# Substitutions in a minibinder against response regulator PleD

The target is response regulator PleD from Methanoregula sp. PtaU1.Bin051, possibly a single domain of it.

Target sequence: MPTILIVDDDPDIADVFRIFLADEGHTALTASGGIQCLKMLQGISPDLILLDLIMHPMDGWTTLKAIKDNPDTKEIPVIMITGKPQFEEERQLYSPLYYEYLTKPIRRTELCAAVNTALSAP

Starting binder sequence: DNLPDLELASREIARELRKMGVPEREIQRFLRTFQSLARGGATQEQLLFAAGDAFGDVDIMRTVVALIKEFMRRLQ

Structure prediction before any mutation:
Amino acid sequence: MPTILIVDDDPDIADVFRIFLADEGHTALTASGGIQCLKMLQGISPDLILLDLIMHPMDGWTTLKAIKDNPDTKEIPVIMITGKPQFEEERQLYSPLYYEYLTKPIRRTELCAAVNTALSAP
Amino acid sequence: DNLPDLELASREIARELRKMGVPEREIQRFLRTFQSLARGGATQEQLLFAAGDAFGDVDIMRTVVALIKEFMRRLQ
Repeated sequence: MPTILIVDDDPDIADVFRIFLADEGHTALTASGGIQCLKMLQGISPDLILLDLIMHPMDGWTTLKAIKDNPDTKEIPVIMITGKPQFEEERQLYSPLYYEYLTKPIRRTELCAAVNTALSAP
Repeated sequence: DNLPDLELASREIARELRKMGVPEREIQRFLRTFQSLARGGATQEQLLFAAGDAFGDVDIMRTVVALIKEFMRRLQ
């Protein structure tokens, strides 16, 4: 059974995503931010990371870079998630590092489809 | 029977959704679902699933989820 790590400093959003993924049969764990995410990755090996962009003190881009700079975690696919539009230049700068980038509106079926596709990727 | 708490939560949800520009028809459609589930004894997870499924906008979803959690807290 695939394990998904949800990284979001808003527990209400993390709860909804966990509930959606559980309905799809996925086990999801949560990290309250980038620092906790990196700490958890020392002890767990998720099959996929859902990473919120806007977090503090460590934002999603910084967290993504840290994940990909570490040989032990760099192969884990990362889906970036944000509720706000972002400048295309910033998104393109980081595009080699993330698997997928989802912006609002984020429908349940779109989230689940992206997750299932990422879990099936070679 | 928690009709006063349900009525209060419904008004709070409607107020916040109007402030965010959600069309009135969408608000009332969600409120009918929310009230039906709550009267039927739905769990918090079932109510949160309904909110997340009804609204794709993360800001709207966050607002409604927070209000649902407060409603459920009052019932305990």

All structures and effects described here are computed, and none rests on a binding measurement.

## Mutant 1: K69->E

Binder K69, in helix 4, lies against target D12 and forms salt bridges with D12 and D15. The predicted effect of K69->E is that binding gets much weaker. The mutant has no reliable placement on the target, probably because a negative charge now faces the aspartates that lysine attracted. The starting design remains the current lead.

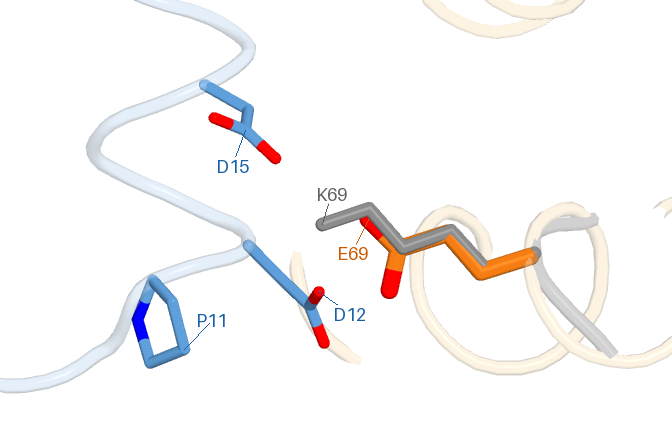
K69->E overlaid on the earlier pose near target P11, D12 and D15, with the old side chain gray, the new one orange and target residues blue. Each close-up shows one of several predicted models, with close polar atoms joined by dashes; the text goes by what most predictions agree on, which may be fewer bonds.

## Mutant 2: V65->Y

Binder V65, one turn earlier in helix 4, rests against target D12. Swapped into the current lead, V65->Y severely impairs predicted binding. The bound arrangement becomes uncertain, and the tyrosine ring may be too large for the space between binder and target. V65 is kept.

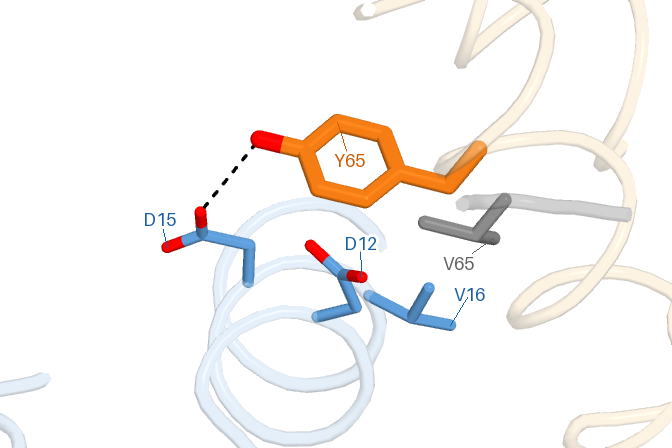
V65->Y with target D12, D15 and V16.

## Mutant 3: M61->Q

Binder M61, also in helix 4, contacts the hydrophobic target residues I13 and V16. M61->Q, when placed in the current lead, shifts predicted binding unfavorably. Glutamine only grazes target I13, V16 and I106. It is similar in length to methionine, but its polar amide is probably a poor partner for this nonpolar surface. M61 stays.

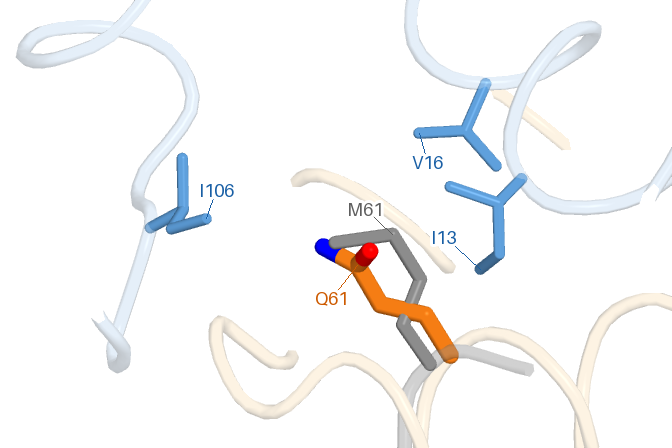
M61->Q with target I13, V16 and I106.

## Mutant 4: R62->P

Binder R62, in helix 4, lies against target D10 and forms a salt bridge with it. In short, R62->P is predicted to give much worse binding. No dependable pose emerges. Proline removes the positive charge and lacks the backbone NH that a helix needs, so either loss could be responsible. The substitution is dropped.

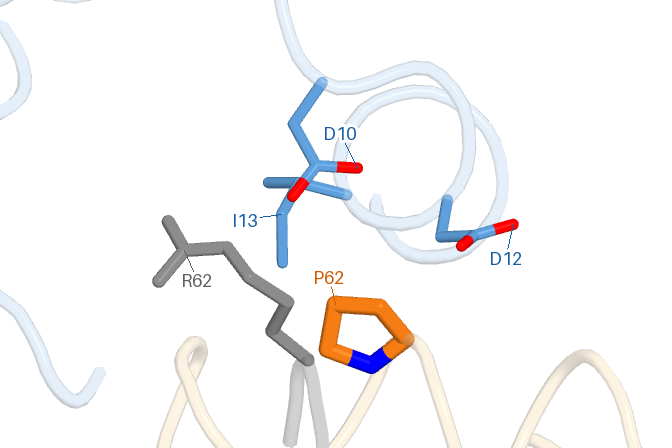
R62->P with target D10, D12 and I13.

## Mutant 5: L48->A

Binder L48, in helix 3, sits against target I19. Under L48->A, predicted affinity for the target goes up sharply, and the mutant becomes the current lead.

Alanine makes only slight contact with I19, and the binder shifts on the target. Binder F49 leaves target F20 and R108 and gains A22, while binder E45 loses its packing against I19. The backbone of binder G52 gains a hydrogen bond to target R108, and binder D53 comes close to the like-charged target D23. The gain probably reflects this new arrangement more than any contact made by alanine.

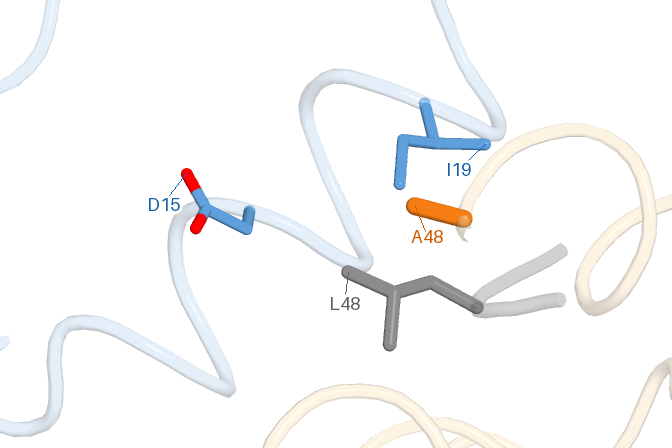
L48->A with target D15 and I19.

## Mutant 6: V65->G

Binder V65 still rests against target D12 in the shifted pose. V65->G greatly lowers the predicted affinity of this binder and leaves its position on the target unresolved. Glycine removes the side-chain contact and tends to destabilize helices. Together with the tyrosine result, this suggests that the site needs a side chain of modest size. V65 is retained.

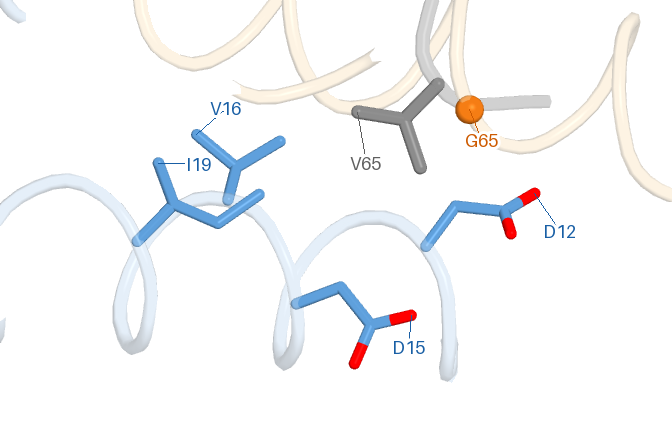
V65->G overlaid on the earlier pose, with target D12, D15, V16 and I19.

## Mutant 7: D57->E

Binder D57, in the loop before helix 4, only brushes target P105, I106 and R107. The predicted effect of D57->E is that binding gets stronger. Glutamate settles against P105 and forms a hydrogen bond to the I106 backbone. Since the charge is unchanged, the extra methylene probably supplies the reach needed to engage this target loop. The current lead now carries A48 and E57.

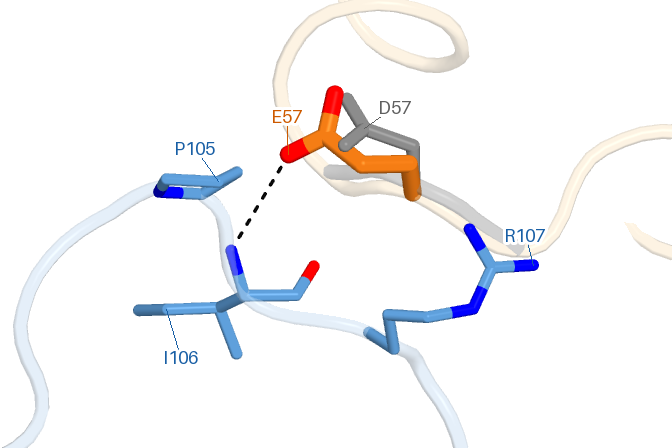
D57->E with target P105, I106 and R107.

## Mutant 8: Q35->E

Binder Q35, in helix 2, makes no persistent contact with the target. Swapped into the current lead, Q35->E does not appreciably alter predicted binding. Glutamate also stays clear of the target, so the added charge probably has no partner there to attract or repel. Q35 is kept.

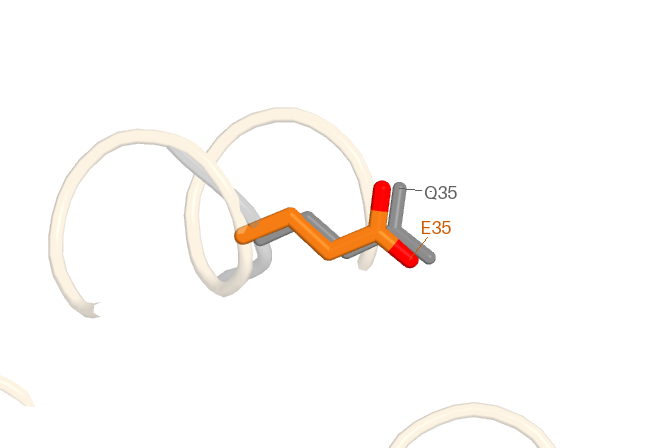
Q35->E, with no target residue close enough to be drawn.

## Mutant 9: R62->W

In the current lead, binder R62 lies across target D10, D12 and I13, forming salt bridges with D10 and D12. R62->W, when placed in this design, shifts predicted binding very unfavorably. The mutant cannot be positioned with confidence. Tryptophan offers the aspartates no countercharge, and its rigid ring may not fit where the flexible arginine does. R62 stays.

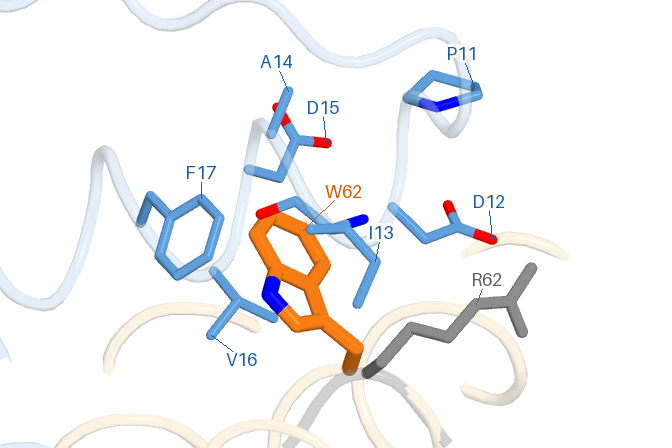
R62->W overlaid on the earlier pose, with target P11, D12, I13, A14, D15, V16 and F17.

## Mutant 10: M61->K

Binder M61 now nestles against target V16, I19 and F20. In short, M61->K is predicted to give far worse binding. No trustworthy complex is obtained. Lysine would bring a charge into a hydrophobic patch, where the cost of shedding water is probably not repaid. The current lead is unchanged.

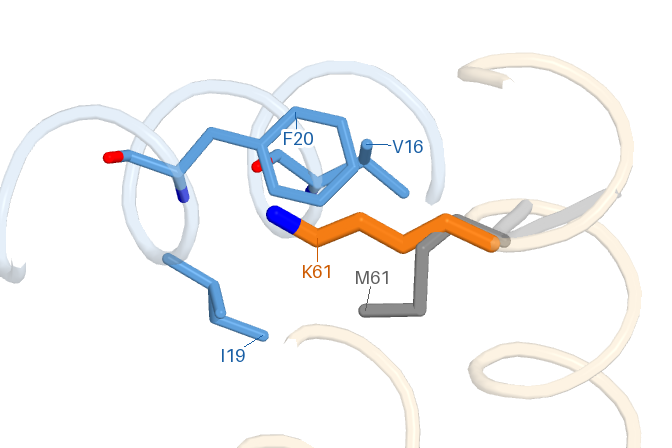
M61->K overlaid on the earlier pose, with target V16, I19 and F20.

## Mutant 11: A48->L

Binder A48 makes only marginal contact with target I19, and this substitution restores the starting residue. Under A48->L, predicted affinity goes up, and the mutant becomes the current lead, with L48 and E57.

Leucine again rests against I19, while binder V58 loses contact with target F20. The shifted pose is otherwise largely preserved, so it does not require alanine in this background. With that pose in place, leucine probably helps by covering more of I19. A residue's value can thus depend on the pose and sequence around it.

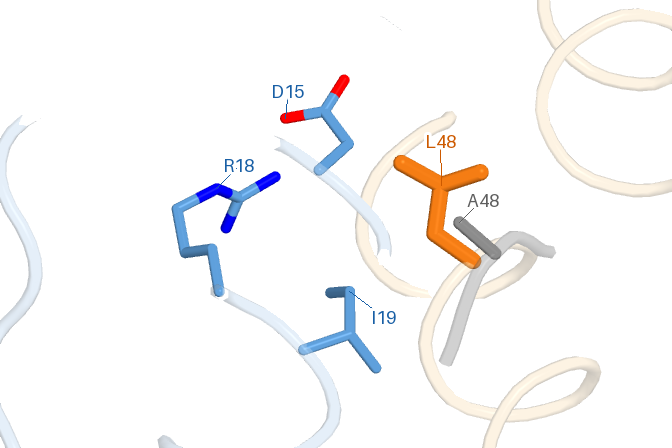
A48->L with target D15, R18 and I19.

## Mutant 12: M61->Q

With L48 restored, binder M61 still contacts target V16, I19 and F20. M61->Q greatly lowers the predicted affinity of this binder. Glutamine keeps V16 and F20 but loses I19, and binder F49 gains contact with target D23. As with the earlier glutamine and lysine, the likely problem is a polar group against nonpolar side chains. M61 is retained.

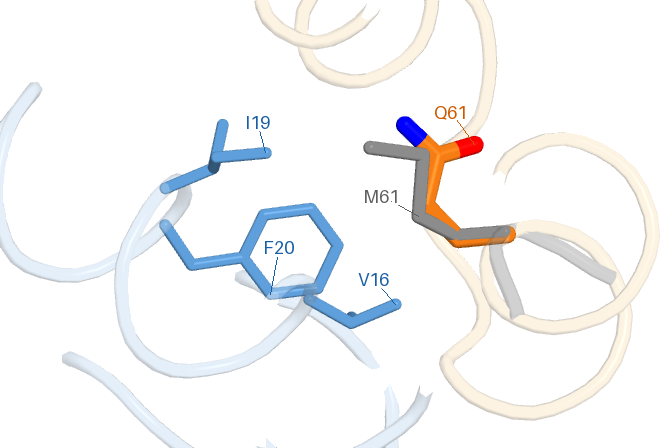
M61->Q with target V16, I19 and F20.

## Mutant 13: L48->F

Binder L48 contacts target I19 from helix 3. The predicted effect of L48->F is that binding gets neither clearly stronger nor weaker. Phenylalanine touches target D15 as well as I19, binder F49 gains target D23, and binder V65 gains target V16. The site appears to have room for a larger hydrophobic residue, but the added contacts bring no evident benefit. L48 stays.

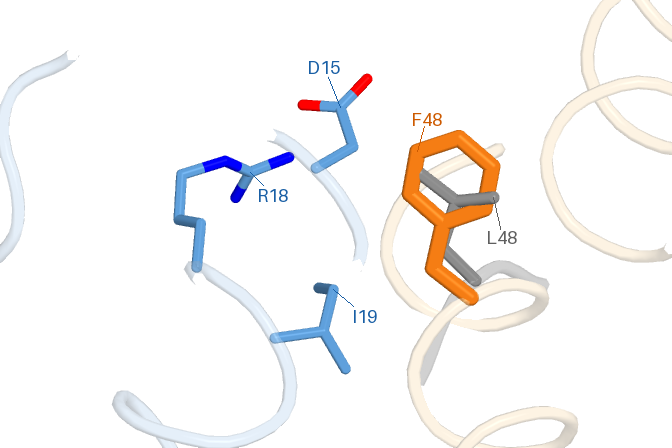
L48->F with target D15, R18 and I19.

## Mutant 14: D59->E

Binder D59, near the start of helix 4, forms a salt bridge with target K104. Swapped into the current lead, D59->E leaves predicted binding about the same. Glutamate lies against K104 without the salt bridge, and binder F49 gains contact with target D23. Either the ion pair contributes little or the new contacts offset its loss. D59 is kept.

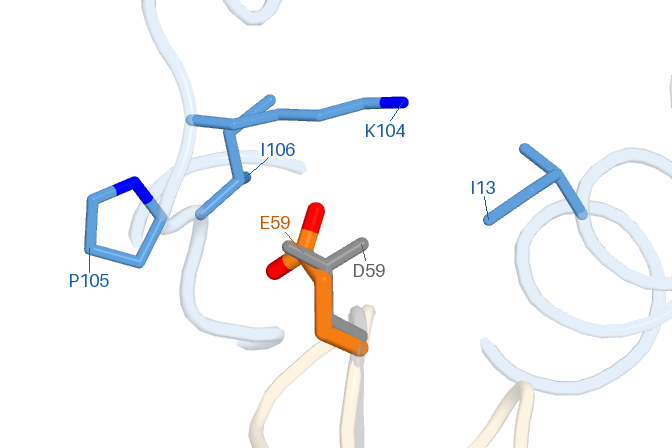
D59->E with target I13, K104, P105 and I106.

## Mutant 15: K69->V

Binder K69 forms salt bridges with target D12 and D15 in the current lead. K69->V, when placed in this design, shifts predicted binding very unfavorably. Valine scarcely reaches D12 and pairs with neither aspartate. Because a neutral residue is also costly, the earlier glutamate result probably reflects lost attraction and not repulsion alone. K69 stays.

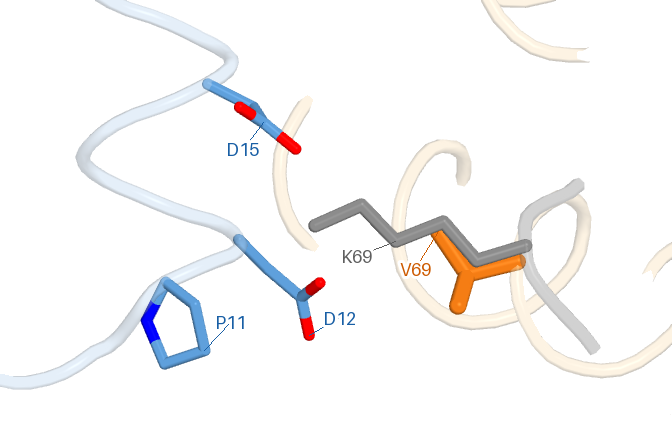
K69->V with target P11, D12 and D15.

## Mutant 16: R62->V

Binder R62 pairs with target D10 and D12 and lies along D12 and I13. In short, R62->V is predicted to give worse binding. Valine contacts target I13 and V16, binder V58 regains target F20, and binder D59 loses its salt bridge with target K104. The new hydrophobic contacts may explain why the loss is milder than with proline or tryptophan, but they apparently cannot replace the charge pairing. R62 is retained.

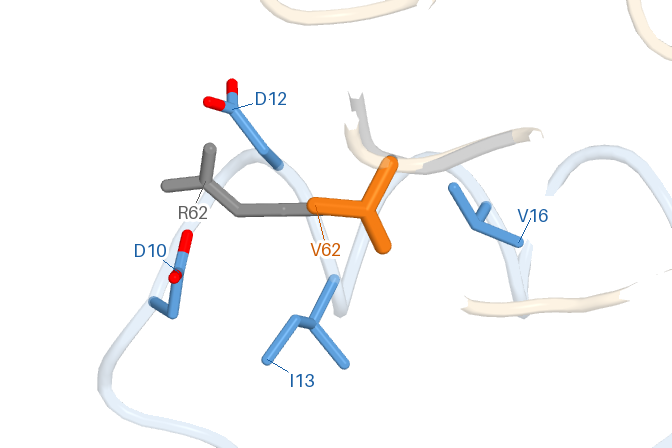
R62->V with target D10, D12, I13 and V16.

## Mutant 17: D53->S

Binder D53, in helix 3, sits close to target D23, which is also negatively charged. Under D53->S, predicted affinity holds roughly steady. Serine removes the like-charge pairing and only skims target R108. Any repulsion between the aspartates is therefore probably mild, or its relief is offset elsewhere. D53 is kept.

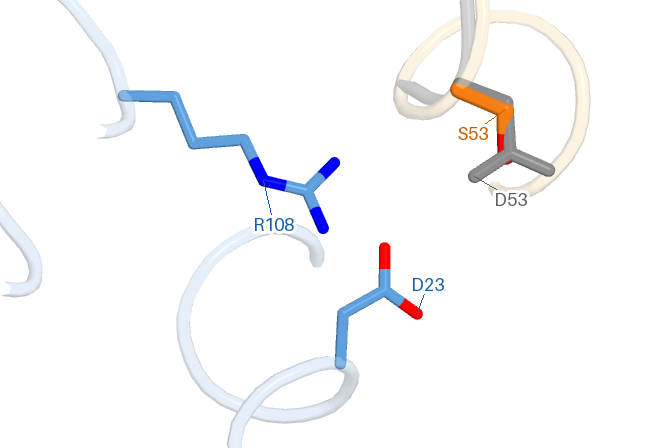
D53->S with target D23 and R108.

## Mutant 18: D53->T

Binder D53 again starts beside the like-charged target D23. D53->T keeps the predicted affinity of this binder essentially unchanged. Like serine, threonine makes only glancing contact with target R108, and its extra methyl group appears to add nothing. The current lead keeps D53.

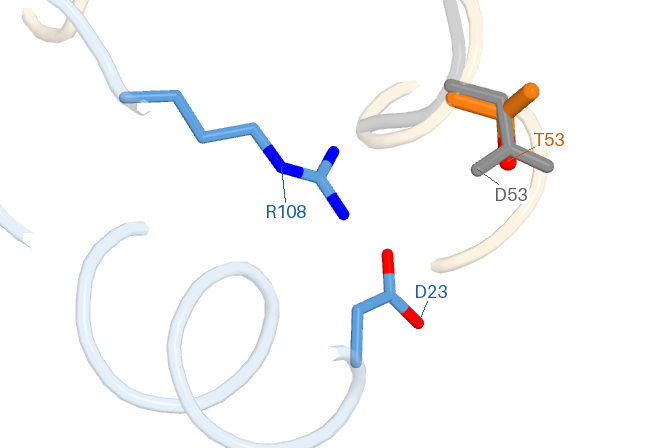
D53->T with target D23 and R108.

## Final design

The best design overall is mutant 11, which has a confidently modelled interface and is predicted to bind far better than the start.

Final binder sequence: DNLPDLELASREIARELRKMGVPEREIQRFLRTFQSLARGGATQEQLLFAAGDAFGEVDIMRTVVALIKEFMRRLQ

Because position 48 returns to leucine, D57->E is the only net substitution. The final model retains the shifted pose and the E57 contact with target P105, although the E57 hydrogen bond to I106 is no longer seen.

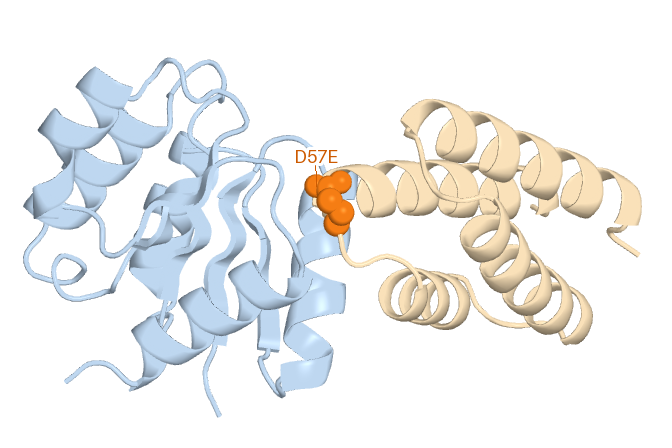
The final complex, with the target pale blue, the binder pale orange and the D57->E side chain as orange spheres.

## What the predictions favor at this target

The predictions place much of the interface on binder helix 4. They favor long, positively charged side chains at positions 62 and 69, with R62 facing target D10 and D12 and K69 facing D12 and D15. They also favor nonpolar M61 against target V16, I19 and F20, and compact V65 against D12.

At the target loop, glutamate is preferred to aspartate at binder position 57, beside P105. The backbones of binder G52 and G56 hydrogen bond to target R108, and that of V58 to I106, while the V58 side chain meets target V16, F17 and I106. In helix 3, binder F49 covers target I19 and A22, and E45 pairs with target R18. None of these five residues is tested by substitution.

In the final pose, binder position 48 does about equally well with leucine or phenylalanine against target I19, and less well with alanine. Binder positions 35, 53 and 59 tolerate the substitutions tried. The predictions argue against removing or reversing the positive charges on helix 4, placing a polar or charged group at 61, using a bulky ring or glycine at 65, and introducing proline at 62.